# A nanobody against ribosomal protein uS11

The target is small ribosomal subunit protein uS11 from Holosporaceae.

Target sequence: MSKKKRVGVKKKSVHKSGKVYIKATSNNTIMTLVSNETKQVIAWCSPGVVNIKGSRKSTPYAAQTAANKLSEKMHEFGMVEVDIVLVGLGSGRDSAMKAIQGNGFRINSVEDRTSFPHNGCKLPRRPRV

Starting nanobody, numbered sequentially like the target: QVQLVESGGGLVQAGGSLRLSCAASGYTLSIAQAGWFRQAPGKEREGVAAMLDFFGETLYADSVKGRFTISRDKGKNTVYLQMDSLKPEDTATYYCAAIVRDSGGGLYLHWGQGTQVTVSS

Co-folded model of the target and the binder:
């Protein structure tokens, strides 16, 4: 009874949900991907991999590029939703998040762990549009 | 140039212990984040333990939780993996990876060349 692998193709190992830790400084955006299922670090993506000689790199562009590369690995794991944890106020922060959204991941939560000197009137809100 | 050098691997009997070290050299000001990964023959490289200092978190794969401990010596730019209650399935090449702050203030991901750990029955 031979059957073709058209229907019922086995799915590869799946990490359906992950957490992306984003450290954004003025010059770098570093991303660490952790599986929510296994608690393993399953990918590191860093603009430091943009070991780009020359001092002229756009941190937003480098962050976007790194996030797109990370998103490719996330798709390989079958990931569909992510939680995001942020530290830092660097310009690559928004670019990285937008790149992850643009690759079709549901962002389930965003937690900003950046220390603010002023813990003011309104609570931090959801990601800006 | 920054280099990460692993040491402390070797042959040990099941139930034994090993301590791996990962030292950063070159233009290293500090280690900002570090992790240990392993790869057994014919398998994919998998994360084992990580210190995510920027986020105040330490992570362990479920397969090593309670047996392995990641730590570091802040004064020596060195990261350790204490491996206790070793099992034959822990046999692998162990790699250190770290986000390193160099003398110019940049943050870069580096990988070590690996050290072999073999656990015999």
């Amino acid at each position: 009874m031979s059957k073709k692998k058209r229907v019922g193709v086995k799915k590869k190992s799946v990490h359906k949900s992950g957490k992306v830790y984003i450290k954004a400084t003025s010059n770098n955006t570093i991303m660490t991907l952790v599986s929510n299922e296994t608690k393993q670090v399953i990918a590191w993506c860093s603009p430091g991999v943009v070991n780009i000689k020359g001092s002229r790199k756009s941190t937003p562009y480098a962050a976007q590029t790194a996030a797109n590369k990370l998103s490719e690995k996330m798709h390989e794991f079958g990931m569909v939703e992510v939680d995001i944890v942020l530290v830092g106020l660097g310009s690559g922060r928004d670019s990285a998040m937008k790149a992850i959204q643009g690759n079709g991941f549901r962002i389930n939560s965003v937690e900003d762990r950046t220390s603010f000197p002023h813990n003011g009137c309104k609570l931090p809100r959801r990601p800006r549009v | 140039q920054v280099q990460l050098v692993e040491s402390g691997g070797g042959l040990v009997q099941a139930g034994g212990s090993l301590r791996l070290s990962c030292a950063a050299s070159g233009y290293t000001l500090s280690i900002a984040q570090a992790g240990w990964f392993r790869q057994a023959p014919g398998k994919e490289r998998e994360g084992v333990a990580a210190m995510l200092d920027f986020f105040g978190e330490t992570l362990y794969a479920d397969s090593v939780k309670g047996r392995f401990t990641i730590s570091r010596d802040k004064g020596k730019n060195t990261v350790y993996l204490q491996m206790d209650s070793l099992k034959p399935e822990d046999t692998a090449t162990y790699y250190c990876a770290a986000i390193v702050r160099d003398s110019g203030g940049g943050l870069y991901l580096h990988w070590g060349q690996g050290t072999q750990v073999t656990v015999s029955s």

All structures and binding effects here are computed rather than measured, so they may be mistaken.

## CDR2 and the surrounding loops

The binder mutation p.Phe54Gln is predicted to be deleterious relative to the starting design. Phe54, in CDR2, rests against target Lys23, whose long aliphatic stem suits an aromatic ring. Glutamine is more polar and flexible, but the mutant cannot be placed reliably on the target, so its contacts are unknown.

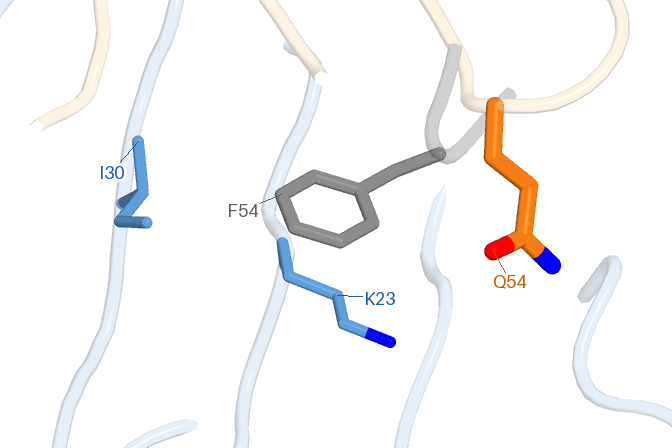
Close-up of p.Phe54Gln laid onto the earlier pose near target Lys23 and Ile30, with the old side chain gray, the new one orange and target residues blue. Throughout, dashed lines are the polar contacts of just the one model drawn; the text follows the consensus of the predictions, so the two can differ.

Combining p.Gln33Trp with p.Phe54Gln ranks far lower than the starting design. Gln33, in CDR1, hydrogen-bonds to target Thr32, and no dependable binding mode emerges for the mutant. Since Gln54 alone costs less, tryptophan probably adds damage, perhaps because its bulky ring cannot reproduce that bond.

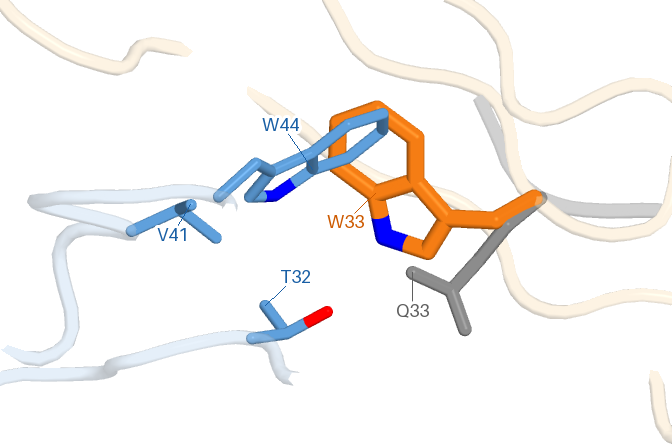
p.Gln33Trp laid onto the earlier pose, with target Thr32, Val41 and Trp44.

The pair p.Gly35Lys and p.Phe55Leu is predicted to be strongly deleterious. In CDR2, Phe55 lies against target Tyr21, Ile22, Lys23, Val85 and Val87, and its backbone hydrogen-bonds to target Arg113. Gly35, in CDR1, just grazes target Trp44. Leucine may cover less of the largely nonpolar patch, and lysine may not fit, but the mutant's placement is uncertain and either could be responsible.

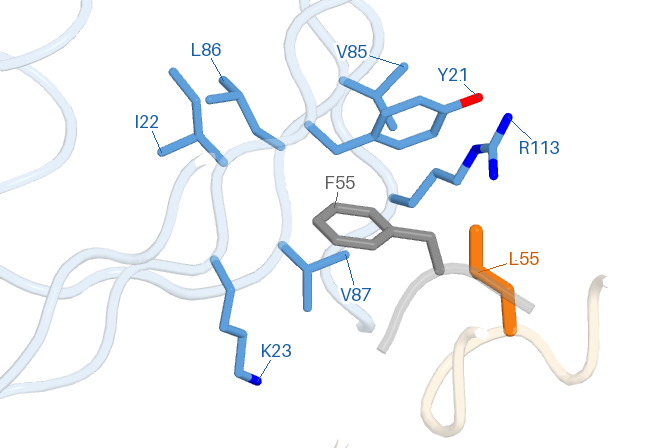
p.Phe55Leu laid onto the earlier pose, with target residues including Tyr21, Val85 and Val87.

A mutant carrying p.Leu59Asp and p.Gly106Thr also ranks much lower. Leu59, in CDR2, makes a hydrophobic contact with target Val34, while Gly106, in CDR3, brushes target Asn28. A carboxylate is a poor partner for valine, and threonine restricts the backbone more than glycine. With no trustworthy model of this complex, both explanations remain tentative.

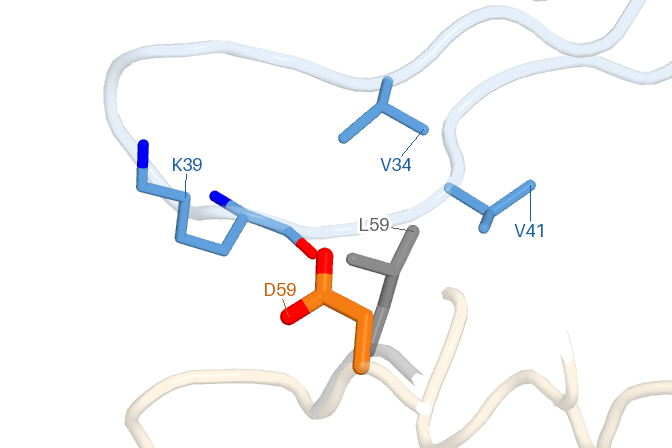
p.Leu59Asp laid onto the earlier pose, with target Val34, Lys39 and Val41.

The CDR2 mutation p.Gly56Asp is predicted to be beneficial, and this mutant becomes the incumbent. Neither residue keeps a lasting contact with the target, so contacts do not explain the gain. Aspartate might favor a useful turn conformation or complement the target's overall positive charge.

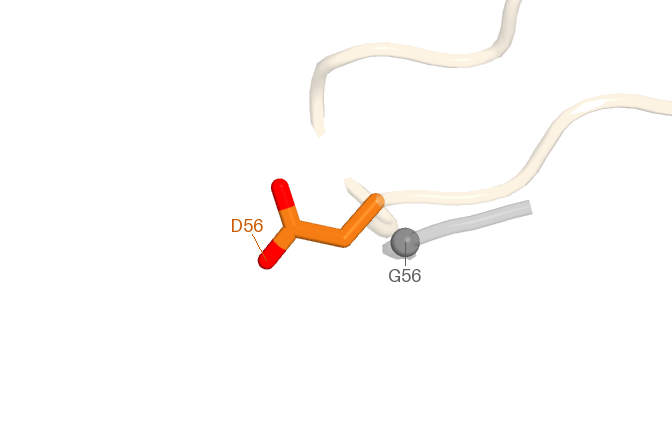
p.Gly56Asp, with no target residue close enough to draw.

Together, p.Phe54Gly and p.Glu57Leu are predicted to be neutral, and the incumbent stays. Gly54 only skims target Lys23 and Val87. Leu57 still leans on target Tyr21 but lacks glutamate's hydrogen bond to it and the salt bridge to target Arg113. Elsewhere, binder Gln33 gains a hydrogen bond to target Trp44 and binder Tyr108 meets target Gly48, while binder Leu59 leaves target Val34. These changes may offset one another. The Phe54 ring appears dispensable here, so its absence alone may not explain the glutamine result.

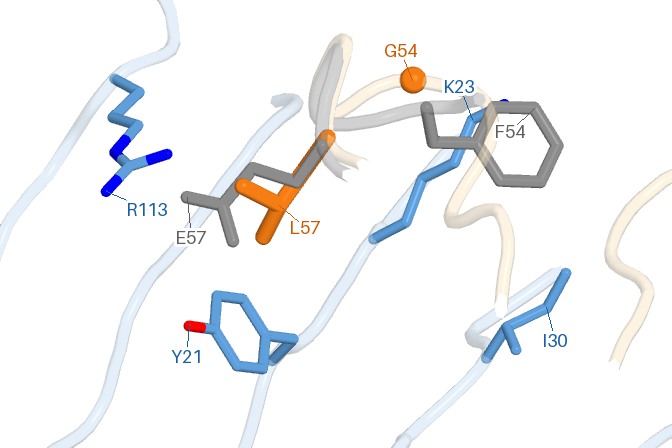
p.Phe54Gly and p.Glu57Leu, with target Tyr21, Lys23, Ile30 and Arg113.

## CDR2 and CDR3 at the target's strands

Introducing p.Phe55Asp with p.Tyr108Trp ranks far below the incumbent. Tyr108, in CDR3, makes only glancing contact with target Lys57, whereas Phe55 covers the patch around target Tyr21, Val85 and Val87. Placing a charge there is the likelier problem, although the mutant has no reliable binding geometry and tryptophan may contribute.

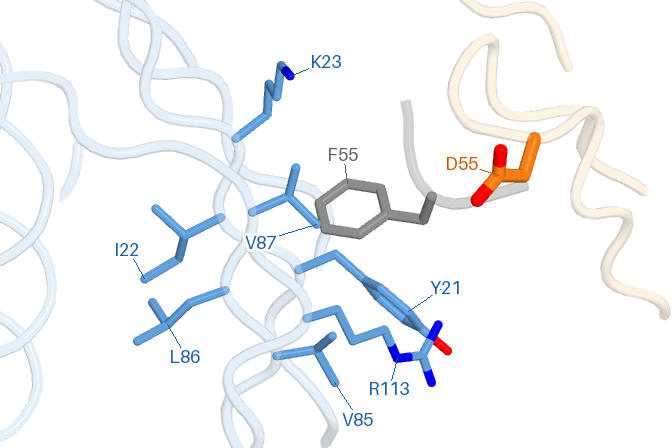
p.Phe55Asp laid onto the earlier pose, with target residues including Tyr21, Ile22 and Val87.

For p.Phe55Ser with p.Leu109Ile, the predicted effect is again strongly deleterious. Serine is too small and polar to replace the ring's packing. Leu109, in CDR3, sits against target Trp44 and Val49, and isoleucine branches closer to the backbone, which could alter that fit. How this mutant docks is unresolved. Every replacement of Phe55 fares badly, though always alongside another mutation.

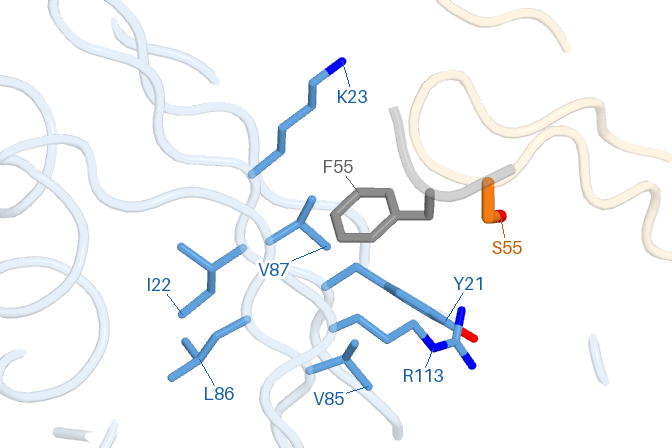
p.Phe55Ser, with target residues including Tyr21, Lys23 and Val85.

On its own, p.Leu109Asp ranks lower than the incumbent. Aspartate gives up leucine's packing with target Trp44 and Val49 and finds no stable partner. The nanobody also settles differently, separating binder Phe37 from target Val41, binder Glu46 from target Gln40, and binder Phe55 from target Val85. Losing the hydrophobic contact without compensation plausibly unsettles the wider interface.

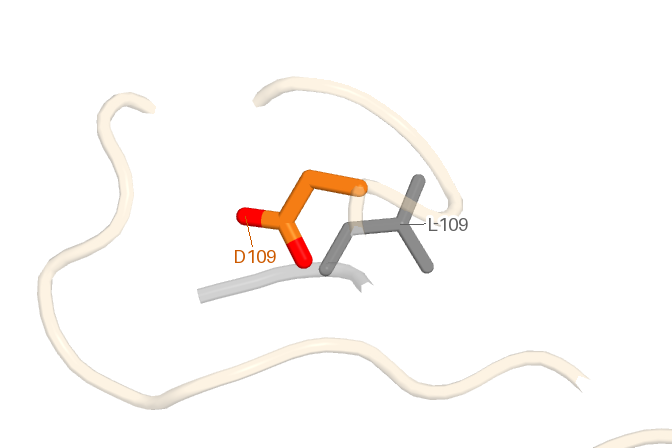
p.Leu109Asp with the old binder laid onto the new pose and no target residue close enough to draw.

The CDR2 mutation p.Leu52Met is predicted to be neutral and is not retained. Methionine contacts target Tyr21 and Thr32 just as leucine does, suggesting that either medium-sized nonpolar side chain serves.

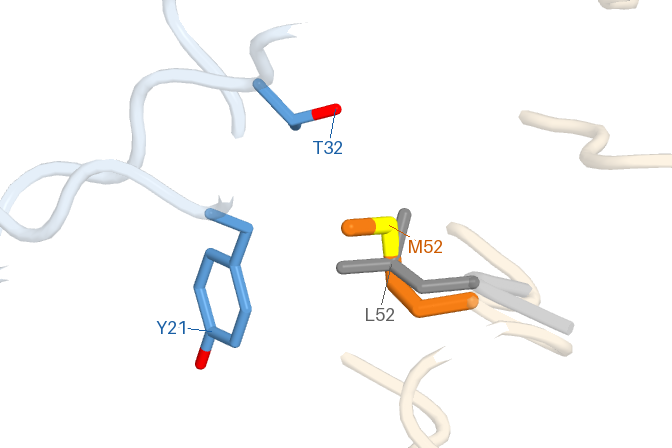
p.Leu52Met, with target Tyr21 and Thr32.

With p.Ala98Pro and p.Leu109Val, both in CDR3, the mutant ranks much lower. Ala98 lightly touches target Trp44, and proline could distort the base of the loop by removing a backbone hydrogen-bond donor. Valine may fall short of target Trp44 and Val49, which leucine reaches. The modelled complex is too uncertain to check either idea.

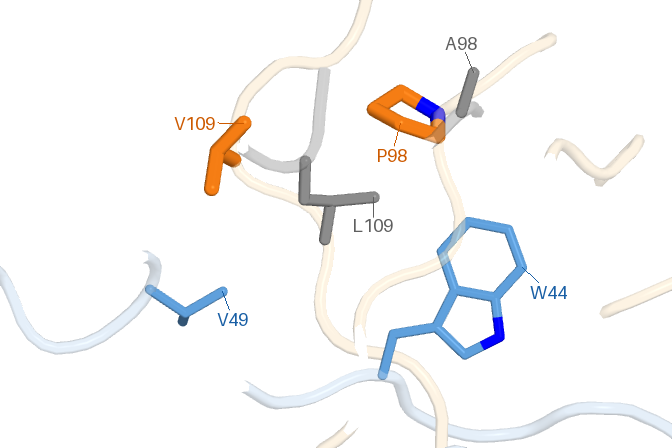
p.Leu109Val and p.Ala98Pro laid onto the earlier pose, with target Trp44 and Val49.

Pairing p.Gly106Arg with p.Leu109Asp is predicted to be beneficial, and both join Asp56 in the new incumbent. Asp109 now trades leucine's packing for a hydrogen bond to target Ser46, whose hydroxyl is a natural partner for a carboxylate. Binder Leu59 loses touch with target Val34. Since Asp109 alone ranks lower, Arg106 makes the difference in this pairing, yet, like the glycine it replaces, it has no persistent target contact. It may act by shaping CDR3 so that the aspartate meets the serine.

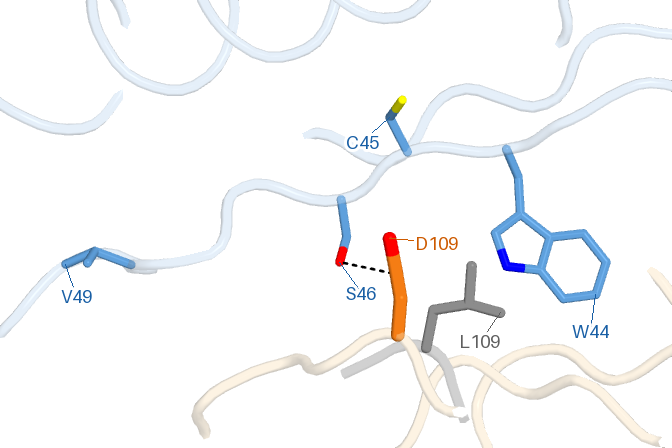
p.Leu109Asp, with target Trp44, Cys45, Ser46 and Val49.

## CDR3 and CDR1 around target Ile30 and Trp44

The single mutation p.Leu107Ala is predicted to be highly deleterious. Leu107, in CDR3, nestles against target Asn28 and Ile30, and with alanine no convincing complex emerges. A methyl group probably cannot span that distance, which marks the leucine as a likely hydrophobic anchor.

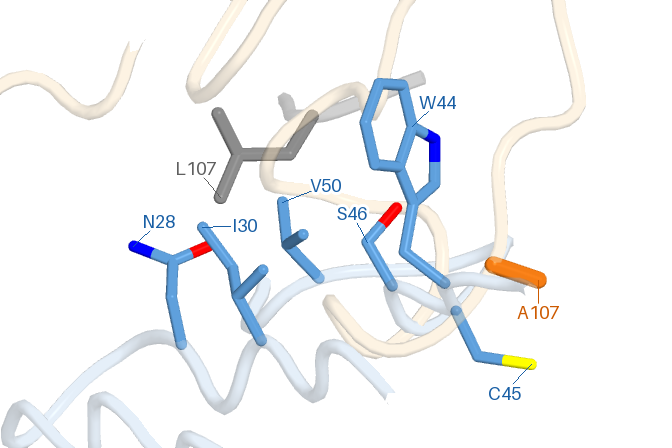
p.Leu107Ala laid onto the earlier pose, with target residues including Asn28, Ile30 and Trp44.

The combination of p.Gln33Val and p.Asp109Gln ranks far lower than the incumbent. Val33 keeps glutamine's contact with target Trp44 and adds one with target Ile30, but cannot hydrogen-bond to target Thr32. Gln109 hydrogen-bonds to target Trp44 instead of Ser46, and lies against that tryptophan and target Val49. The new packing seems not to repay the original polar bonds, though the two mutations cannot be judged separately.

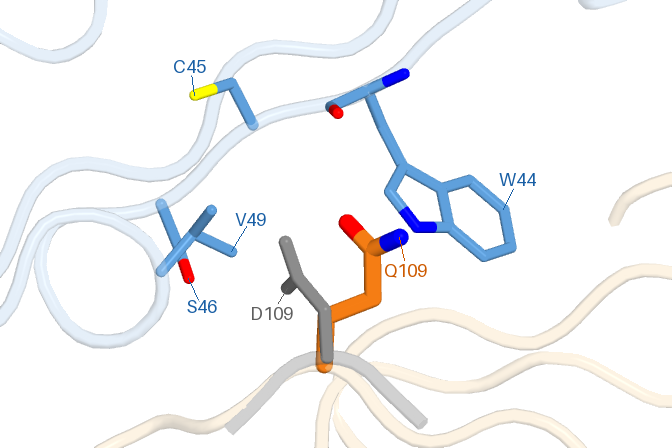
p.Asp109Gln, with target Trp44, Cys45, Ser46 and Val49.

In CDR1, p.Thr28Gly with p.Ala34Ser ranks higher, and both are carried into the incumbent. Position 28 has no consistent target contact before or after, and Ser34 grazes target Trp44 as alanine does. The contacts leave the gain unexplained, and either mutation might work through loop conformation.

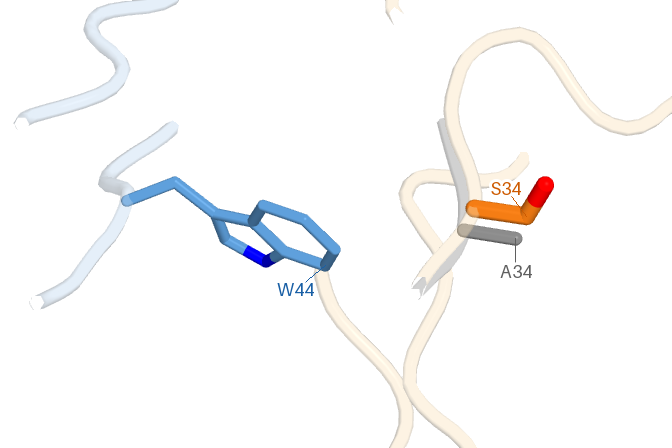
p.Ala34Ser, with target Trp44.

Neutralizing a CDR3 charge with p.Asp102Asn is predicted to be deleterious, so the incumbent is kept. Neither side chain engages the target steadily, yet the nanobody repositions. Binder Phe54 gains a backbone hydrogen bond to target Lys23, while binder Phe55 and Leu59 meet target Thr32 and Val34, respectively. However, binder Gln33 loses target Thr32 and Trp44, and binder Phe37 loses target Val41. The aspartate may support the original orientation indirectly, through loop shape or charge.

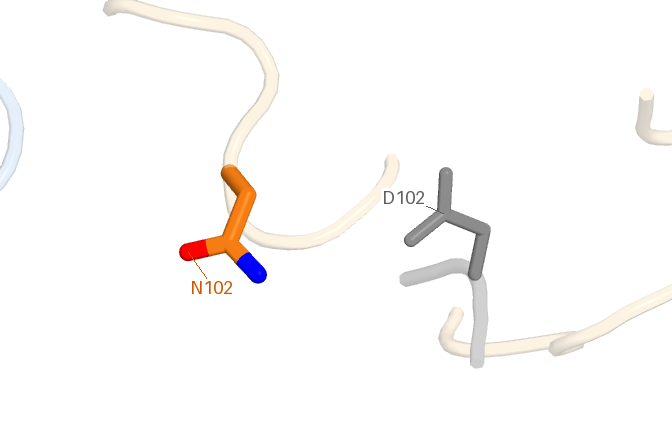
p.Asp102Asn with the old binder laid onto the new pose and no target residue close enough to draw.

## The interface as a whole

The best design carries p.Thr28Gly, p.Ala34Ser, p.Gly56Asp, p.Gly106Arg and p.Leu109Asp. It ranks far higher than the starting nanobody, and its interface is predicted with confidence.

Final sequence: QVQLVESGGGLVQAGGSLRLSCAASGYGLSIAQSGWFRQAPGKEREGVAAMLDFFDETLYADSVKGRFTISRDKGKNTVYLQMDSLKPEDTATYYCAAIVRDSGGRLYDHWGQGTQVTVSS

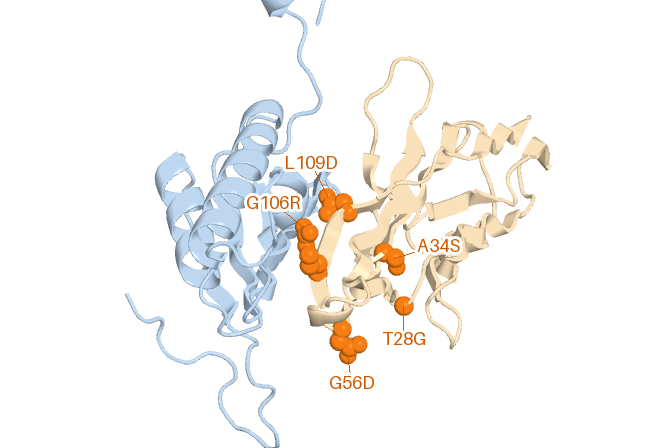
The final complex, with the target pale blue, the binder pale orange and side chains that differ from the start shown as orange spheres.

The predictions favor hydrophobic coverage of the target's strands. Binder Phe55 supplies an aromatic ring for the patch around target Tyr21, Val85 and Val87, and leucine or methionine at binder position 52 covers target Tyr21 and Thr32. Binder Leu107 needs its reach toward target Asn28 and Ile30, while binder Ala97 and Ile99 lie against target Trp44.

The favored polar contacts join binder Gln33 to target Thr32 and binder Asp109 to target Ser46, the latter only with Arg106 present. Binder Glu57 pairs with target Tyr21 and Arg113, although it and Phe54 can be replaced together at no clear predicted cost.

The framework contributes too, though these positions are untested. Binder Phe37 meets target Val41 and Trp44, binder Glu44 and Glu46 hydrogen-bond to target Ser13 and Gln40, and binder Gly47 and Asp62 form backbone bonds with target Val41 and Thr38, respectively.

The predictions argue against shrinking Leu107, placing glutamine at 54, neutralizing Asp102 or introducing Asp109 alone. On evidence from paired mutations, they also discourage replacing Phe55 or Gln33. Residues with little or no target contact deserve attention as well, since every predicted gain involves at least one.